Tuning an antibody against a phosphopantetheine-binding protein

The target is a phosphopantetheine-binding protein from the Rhizobium/Agrobacterium group, or possibly one domain of it: GYVAPEGAVEETLAAIWADLLRVERVGRHDNFFELGGHSLLAVRAVNRLASVFTIDVTLRSLFERPIMTDQAAYIEARLAISVAPSQGHREIEI

The starting binder is an antibody Fv: VH: QVQLVQSGAEVKKPGSSVKVSCKASGGFSKKVIISWVRQAPGQGLEWMGGIVPRYGRTNYAQKFQGRVTITADESTSTAYMELSSLRSEDTAVYYCARQDYGYSLNPFDYWGRGTLVTVSS VL: DIQMTQSPSTLSASVGDRVTITCRASEGGSDLVAWYQQKPGKAPKLLIYKANTLQSGVPSRFSGSRSGTEFTLTISSLQPDDFATYYCQQYYFNLSTFGGGTKVEIK

A model of the two together, with the target as the first chain:
Amino acid sequence: GYVAPEGAVEETLAAIWADLLRVERVGRHDNFFELGGHSLLAVRAVNRLASVFTIDVTLRSLFERPIMTDQAAYIEARLAISVAPSQGHREIEI
Amino acid sequence: QVQLVQSGAEVKKPGSSVKVSCKASGGFSKKVIISWVRQAPGQGLEWMGGIVPRYGRTNYAQKFQGRVTITADESTSTAYMELSSLRSEDTAVYYCARQDYGYSLNPFDYWGRGTLVTVSS
Amino acid sequence: DIQMTQSPSTLSASVGDRVTITCRASEGGSDLVAWYQQKPGKAPKLLIYKANTLQSGVPSRFSGSRSGTEFTLTISSLQPDDFATYYCQQYYFNLSTFGGGTKVEIK
């Protein structure tokens, strides 16, 4: 059944997928390809995700991680890999 | 209570640059985005870009790509927006705004008071 | 970039009127849409987020709705304090687009 996105990365990812796939909503356990995704839409998805999150998103990542939460975890990992803003100086304890 | 305190008004000549600051009085939380939004006199709101301090990531609206640079200084809990190659059309009030993304992606719920930048010859 | 087309640009109304302002997303859109109120010389104030959730402290006469790519802000009975300019916003993680604004004026 439907399980709502959790957190900002999942919410943004779900919104982008829903827009591209022309479905009302995308849940945590939904599969991009089972929702009607195909190669052309996959290219559009990775390009938009790369633009929104300012990271490299490979087409391979979507084929290997087609479940929404798995793709979100991939995005989270890529966000963390991109260079600490200044080698650890940009994180601010609050 | 979070407050976003912005630097004062500036008058600039065409072709120069301006750098506006935005200090978070309670510090940056771990999961925030600081955005910059401008508003020319009598015109609407225009998102310029934002920074995610946790990841050191910036994103910019296509219109400003190449002219805007957004940075953050963790030691002072201050974000900066620098706009280069200024033109008279860049005369506007420049706002910073905060977006919390801890457990859910929030919209812009905290705004600075704005910084008027006037570009004239 | 997603574009938000807001209409009307100006609206004349009387106290007590029902006011409806519309934004249309250029692409399918998402529920990540907010509405702001702005008065002259002030920063915008958040009214609605996630298309239809009322921000704390905002009067219940304000409501939001979505139908497809069309988003609507409704003021059920306009009050004197509601004469202002209103903006819609589509927001993602570190990417946003504002509508052009709707100025609500005294008729």

H: and L: mark the antibody's heavy and light chains, each numbered sequentially, and unprefixed residues are the target's. The light chain and the CDR-H3 loop meet a helical face running from Ala8 to Asp19. CDR-L3 also covers Val52 and Phe53, while CDR-H2 reaches Thr54 and the stretch around Leu79.

All structures and outcomes here are computational predictions, not measurements. Each variant is built on and compared with the template, the best design so far, which only an improvement replaces.

1. Briefly, what does H:Gly56Thr do to binding? Result: Essentially nothing, by prediction. The pose shifts, but neither glycine nor threonine makes lasting contact with the target from this CDR-H2 position. The template keeps glycine.

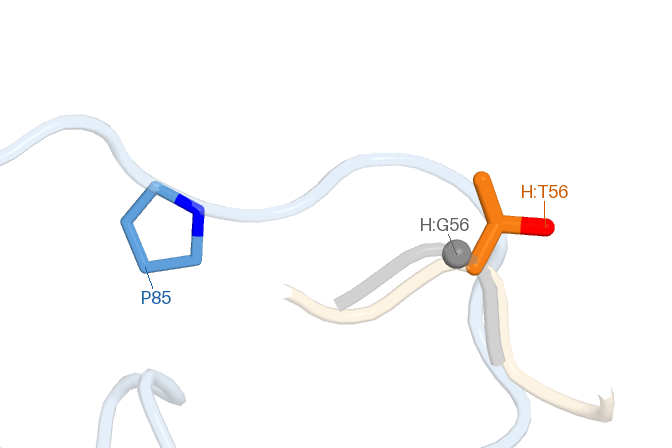
H:Gly56Thr with Pro85, showing old side chains in gray, new ones in orange and target residues in blue. The close-ups each come from a single predicted structure, whose polar contacts are dashed; a bond that most other predictions lack is treated as absent in the text.

2. Do H:Ser29Gly, H:Ser104Ala, H:Leu105Phe and L:Gly29Tyr make the binder stickier? Result: No, it is predicted to be less sticky. Both CDR-H3 positions lose their hydrogen bonds to Glu11, and L:29 loses its backbone bond to Asp19. The new rings rest against the target, but that packing may not repay the lost polar interactions.

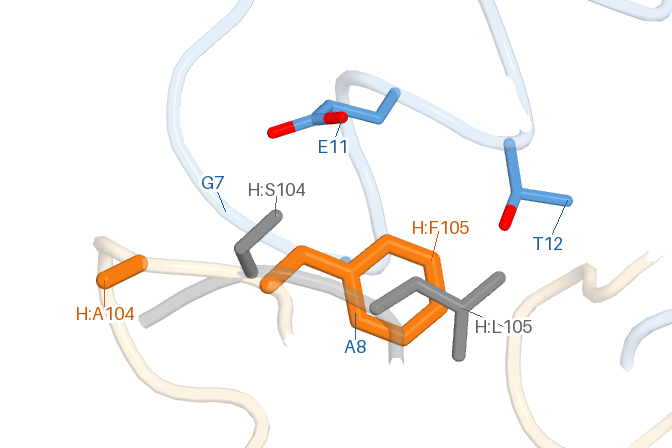
H:Leu105Phe and H:Ser104Ala with Gly7, Ala8, Glu11 and Thr12.

3. Would H:Gly27Ser, H:Arg54Ile, H:Arg57Tyr and L:Tyr92Phe make binding worse or better? Result: Far worse in the model, which cannot place the antibody reliably. In the template, H:Arg57 hydrogen-bonds to the backbone of Thr54 and Arg78, and L:Tyr92 covers Thr12, Ile16 and Val52. Those two swaps are the likeliest culprits, though neither is tested alone.

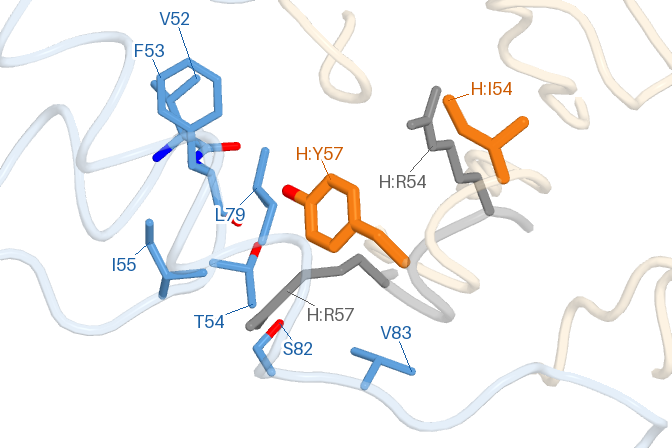
H:Arg57Tyr and H:Arg54Ile with Thr54, Ile55, Leu79 and Ser82.

4. How does L:Phe93Ser affect binding? Result: It severely impairs predicted binding, leaving no dependable pose. This CDR-L3 phenylalanine sits against Ala8, Thr12 and Phe53. Small, polar serine probably leaves that largely nonpolar patch uncovered.

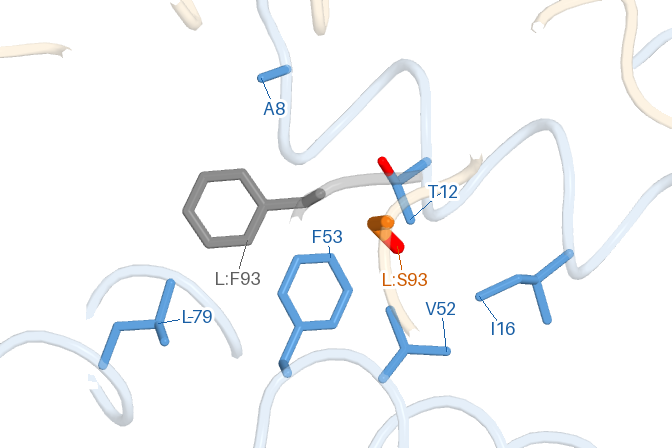
L:Phe93Ser overlaid on the template's pose, with Ala8, Thr12 and Phe53.

5. Does H:Ser104His make the binder stickier? Result: No, the model finds it less sticky. Histidine hydrogen-bonds to Glu11 as serine does, but the pose shifts. The contacts give no clear cause, although a larger side chain may fit less comfortably here.

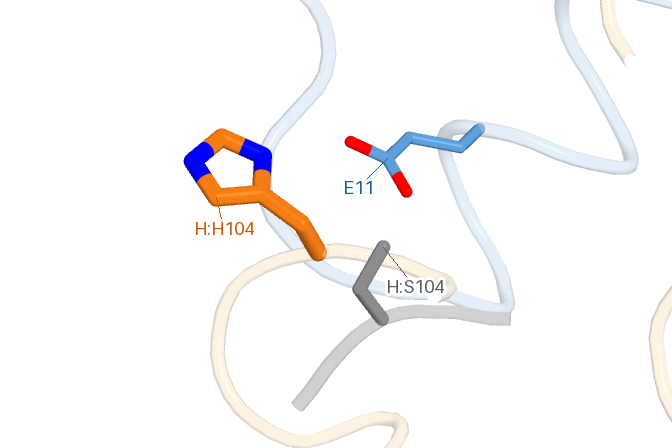
H:Ser104His with Glu11.

6. Would L:Leu32Trp make binding worse or better? Result: Far worse, as computed. Tryptophan keeps leucine's contact with Ala15 and adds Glu11, but L:Tyr92 loses its hold on Thr12, Ile16 and Val52. Extra bulk in CDR-L1 appears to disrupt the neighboring loop's packing.

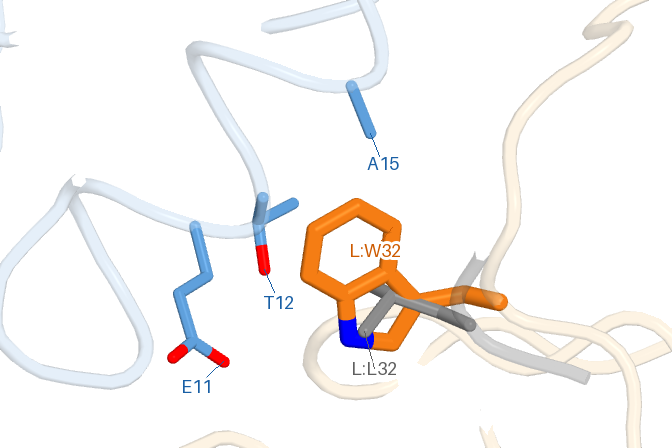
L:Leu32Trp with Glu11, Thr12 and Ala15.

7. What do H:Phe28Ser, H:Arg54Leu, H:Tyr101Phe and L:Gly29Ser do to binding? Result: They have little predicted effect, and the template stays. H:Phe101 still meets Ala8, suggesting that this contact needs no hydroxyl. L:29 gives up its backbone bond to Asp19 in a shifted pose, with no evident net cost. The other two positions have no stable target contacts.

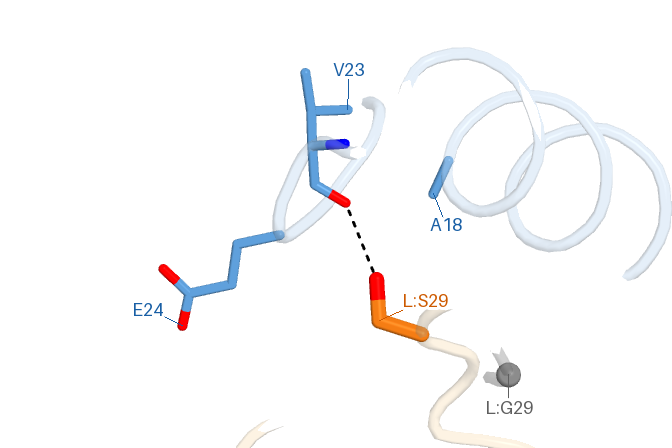
L:Gly29Ser with Ala18, Val23 and Glu24.

8. Does H:Phe28Leu make the binder stickier? Result: Yes, it is predicted to be stickier, and the swap enters the template. Neither residue engages the target steadily, so contacts do not explain the gain. An effect on the shape of CDR-H1 is one possibility.

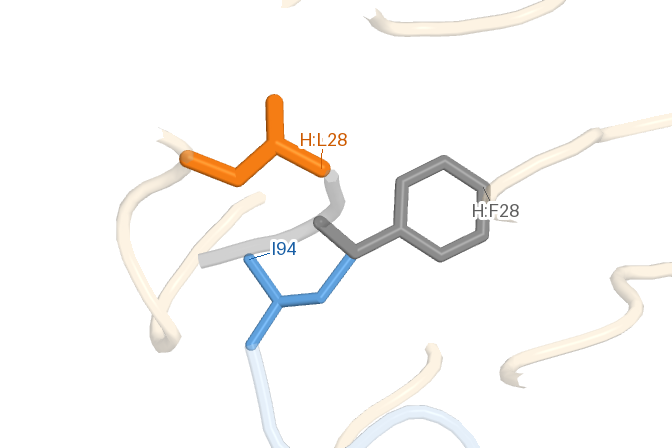
H:Phe28Leu with Ile94, the earlier binder overlaid on the variant's pose.

9. Would H:Leu28Val, H:Tyr55Ala, L:Ser30Lys and L:Tyr92Asp make binding worse or better? Result: Far worse by prediction, with no trustworthy placement. H:55 loses the ring that lies against Leu79 and Ala80, and L:30 brings a long, charged side chain to its spot beside Ala15. Aspartate puts a charge where L:Tyr92 covers Ile16 and Val52. Any of these could contribute, since nonpolar surfaces cannot compensate a charge for losing its surrounding water.

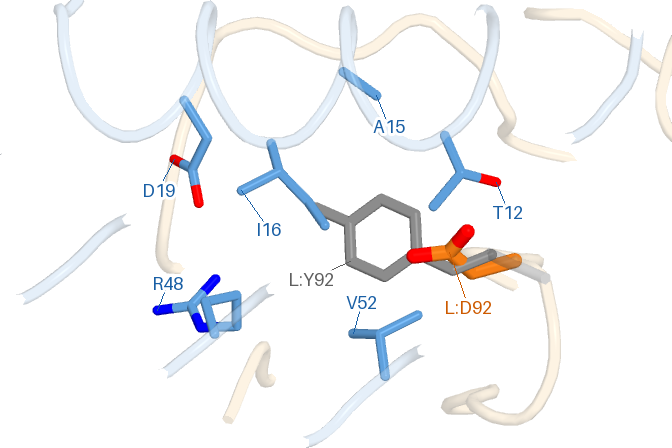
L:Tyr92Asp overlaid on the template's pose, with Thr12, Ala15, Ile16 and Val52.

10. Briefly, what does L:Phe93Trp do to binding? Result: It greatly impairs modelled binding in this template. The larger ring keeps Ala8, Thr12 and Phe53 and reaches Val9 and Leu79. However, the backbone hydrogen bond to Thr12 disappears, as does H:Asn59's bond to Val52. In these surroundings, the added packing may not cover the cost of rearranging the interface.

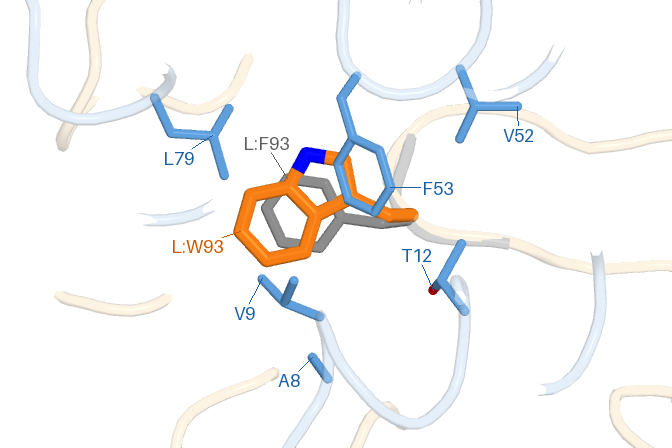
L:Phe93Trp with Ala8, Val9, Thr12, Phe53 and Leu79.

11. Do H:Lys30Arg, H:Lys31Tyr, H:Tyr101Phe and L:Gly29Ser make the binder stickier? Result: No, it is computed to be far less sticky. L:Ser29 gains hydrogen bonds to the backbone of Ala18 and Val23, and H:Phe101 stays on Ala8, but H:Arg57 loses its bond to the Leu79 backbone. The CDR-H1 swaps make no lasting contact. These changes hardly explain so large a drop.

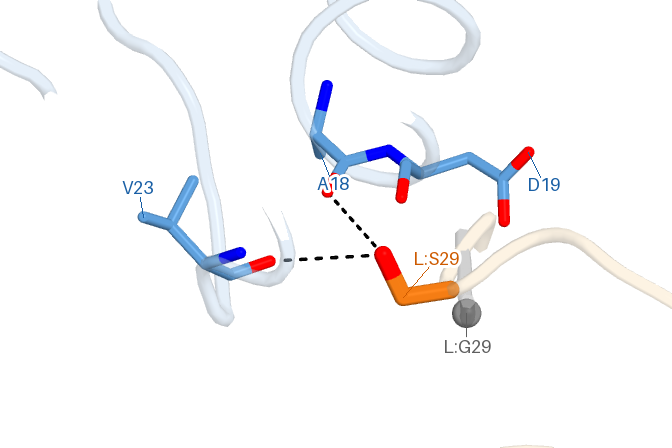
L:Gly29Ser with Ala18, Asp19 and Val23.

12. Would H:Thr58Ala make binding worse or better? Result: Neither, in the model, so threonine stays. Both residues only graze Thr54, which suggests that this side chain contributes little.

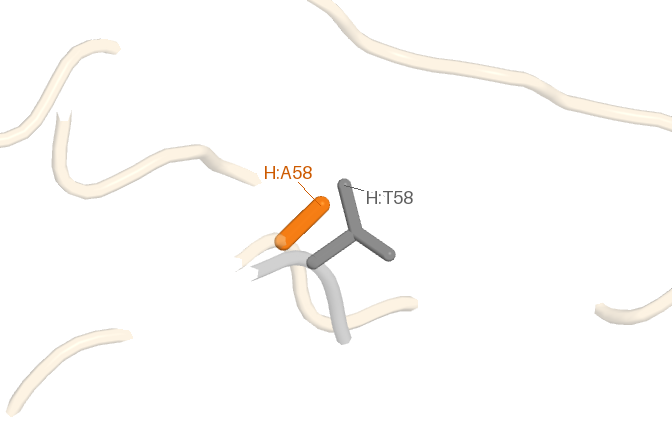
A close view of H:Thr58Ala.

13. How do H:Leu28Gln, H:Asn59His, L:Leu32Tyr and L:Asn94Asp affect binding? Result: They sharply impair predicted binding, and the pose becomes uncertain. Replacing H:Asn59 risks its hydrogen bonds to the backbone of Ser51 and Val52, while L:Asp94 brings a charge near Val52. Tyrosine may also crowd L:32, as tryptophan seems to. The blame cannot be assigned to one swap.

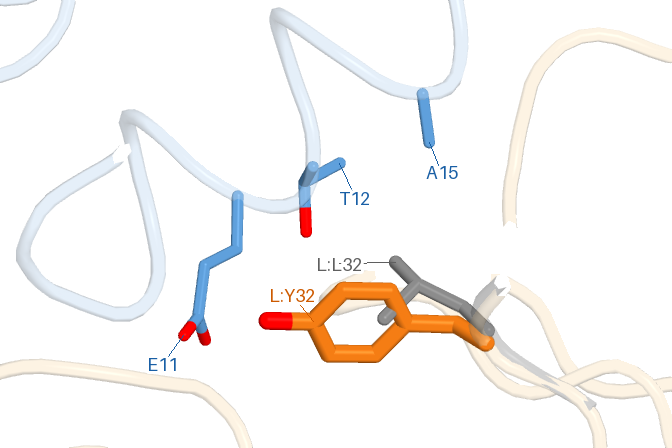
L:Leu32Tyr overlaid on the template's pose, with Glu11, Thr12 and Ala15.

14. Do H:Ser29Leu, H:Lys30Arg, H:Arg54Leu and L:Gly29Ser make the binder stickier? Result: No, it is expected to be less sticky. H:Leu54 merely brushes Arg90, and L:Ser29 skims Asp19 much as the template's glycine does. H:Arg57 again loses its bond to the Leu79 backbone, a possible cost with no firm new contact to offset it.

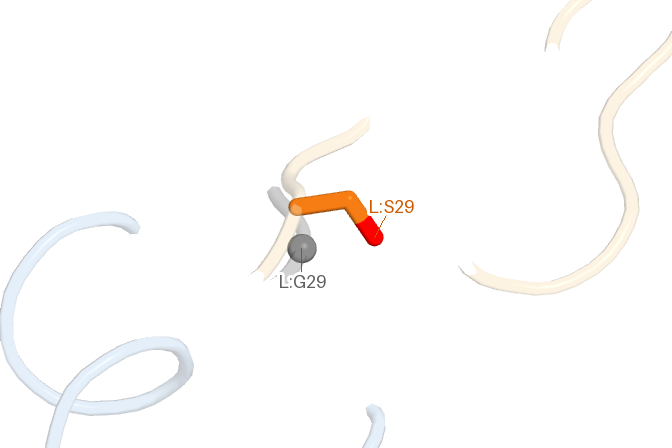
A close view of L:Gly29Ser.

15. Would H:Pro107Gly make binding worse or better? Result: Better, by prediction, and the template takes the glycine. Neither residue holds a target contact, so the effect is presumably indirect. Trading rigid proline for flexible glycine may let CDR-H3 settle with less strain.

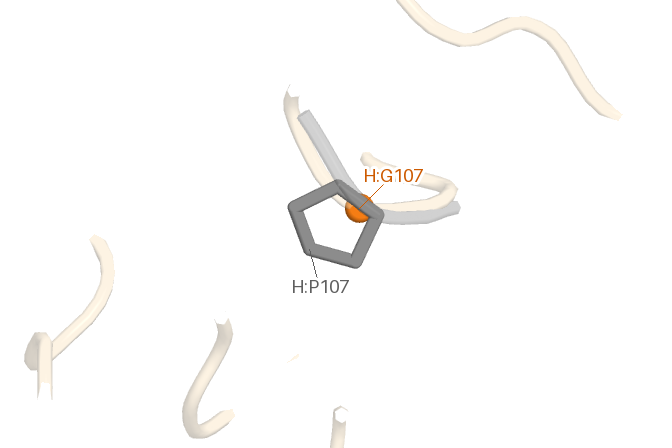
A close view of H:Pro107Gly.

16. What do H:Tyr103Gly, H:Leu105Ile, L:Ala51Gly and L:Phe93Trp do to binding? Result: They improve predicted binding, and all four join the template. Where tyrosine only grazes Gly7, H:Gly103 forms a backbone-to-backbone hydrogen bond with Ala8. H:Ile105 keeps leucine's interactions and adds packing against Glu11, while L:51 makes no stable contact. L:Trp93 gives up Thr12 but extends to Val9, Val52 and Leu79. Nearby, H:Thr58's backbone gains a bond to Thr54 as H:Asn59 loses its bond to Val52. The same tryptophan fares badly in variant 10, so the other swaps, including the inherited H:Gly107, may either accommodate it or outweigh its cost.

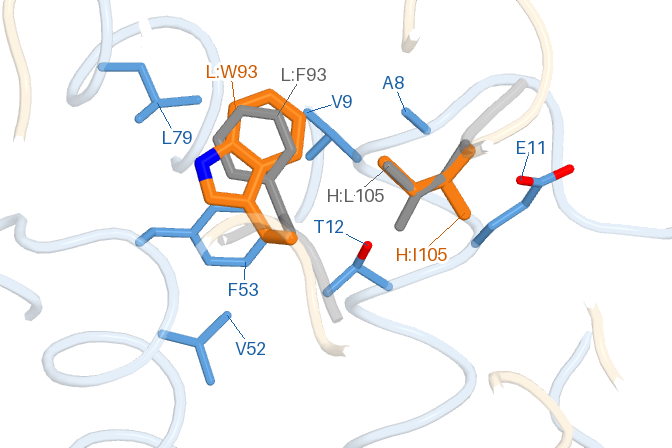
L:Phe93Trp and H:Leu105Ile with Ala8, Val9, Glu11, Val52, Phe53 and Leu79.

17. Do H:Arg54Leu, H:Arg57Phe, L:Gly29Arg and L:Tyr92Lys make the binder stickier? Result: No, the model finds it far less sticky, and in a different pose. H:Phe57 lies against Tyr74, Ala77, Arg78 and Ile81 but cannot donate arginine's hydrogen bonds. L:Lys92 leaves the patch around Ile16 for a salt bridge with Glu91, and L:29 lets go of Asp19. Losing these anchors together probably undoes the original fit.

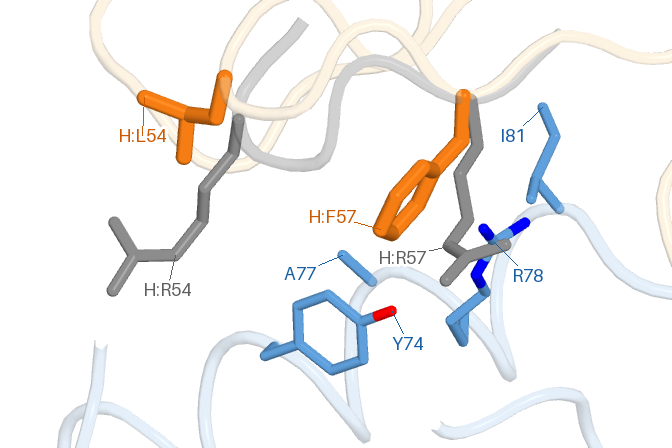
H:Arg57Phe and H:Arg54Leu with Tyr74, Ala77, Arg78 and Ile81, the template overlaid on the variant's pose.

The best design overall is variant 16, which has a confidently modelled interface and is predicted to bind far better than the start. It carries H:Phe28Leu, H:Tyr103Gly, H:Leu105Ile, H:Pro107Gly, L:Ala51Gly and L:Phe93Trp.

Its sequence is: VH: QVQLVQSGAEVKKPGSSVKVSCKASGGLSKKVIISWVRQAPGQGLEWMGGIVPRYGRTNYAQKFQGRVTITADESTSTAYMELSSLRSEDTAVYYCARQDYGGSINGFDYWGRGTLVTVSS VL: DIQMTQSPSTLSASVGDRVTITCRASEGGSDLVAWYQQKPGKAPKLLIYKGNTLQSGVPSRFSGSRSGTEFTLTISSLQPDDFATYYCQQYYWNLSTFGGGTKVEIK

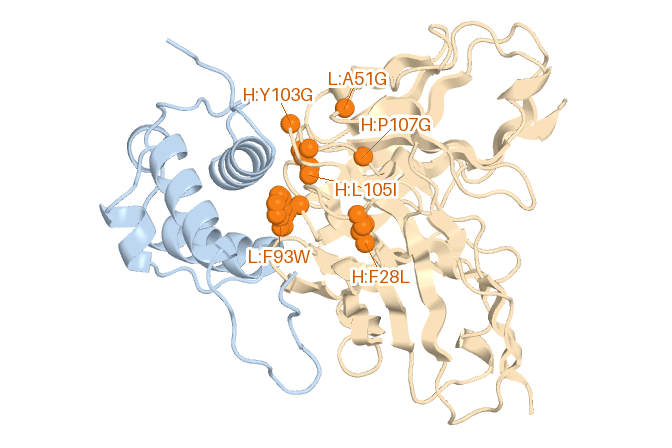
The final complex, with the target pale blue, the binder pale orange and side chains that differ from the start as orange spheres.

What does this target want from a binder? The predictions favor aromatic side chains over its nonpolar center: L:Tyr92 on Thr12, Ala15, Ile16 and Val52, and a ring at L:93 against Ala8 and Phe53. Phenylalanine serves there, while tryptophan appears in an improved design only alongside a remodelled CDR-H3 and L:Gly51.

Around that center, they favor polar anchors. H:Arg57 and H:Asn59 donate hydrogen bonds to the target's backbone, while Glu11 is met by the small H:Ser104, the H:105 backbone and a salt bridge from L:Lys50. Leucine at H:28 and glycine at H:107 each help without any steady target contact.

The predictions disfavor serine at L:93, histidine at H:104 and a bulky aromatic in place of L:Leu32. Charges at L:92 and aromatics at H:57 also look worth avoiding, though that evidence comes only from combined swaps.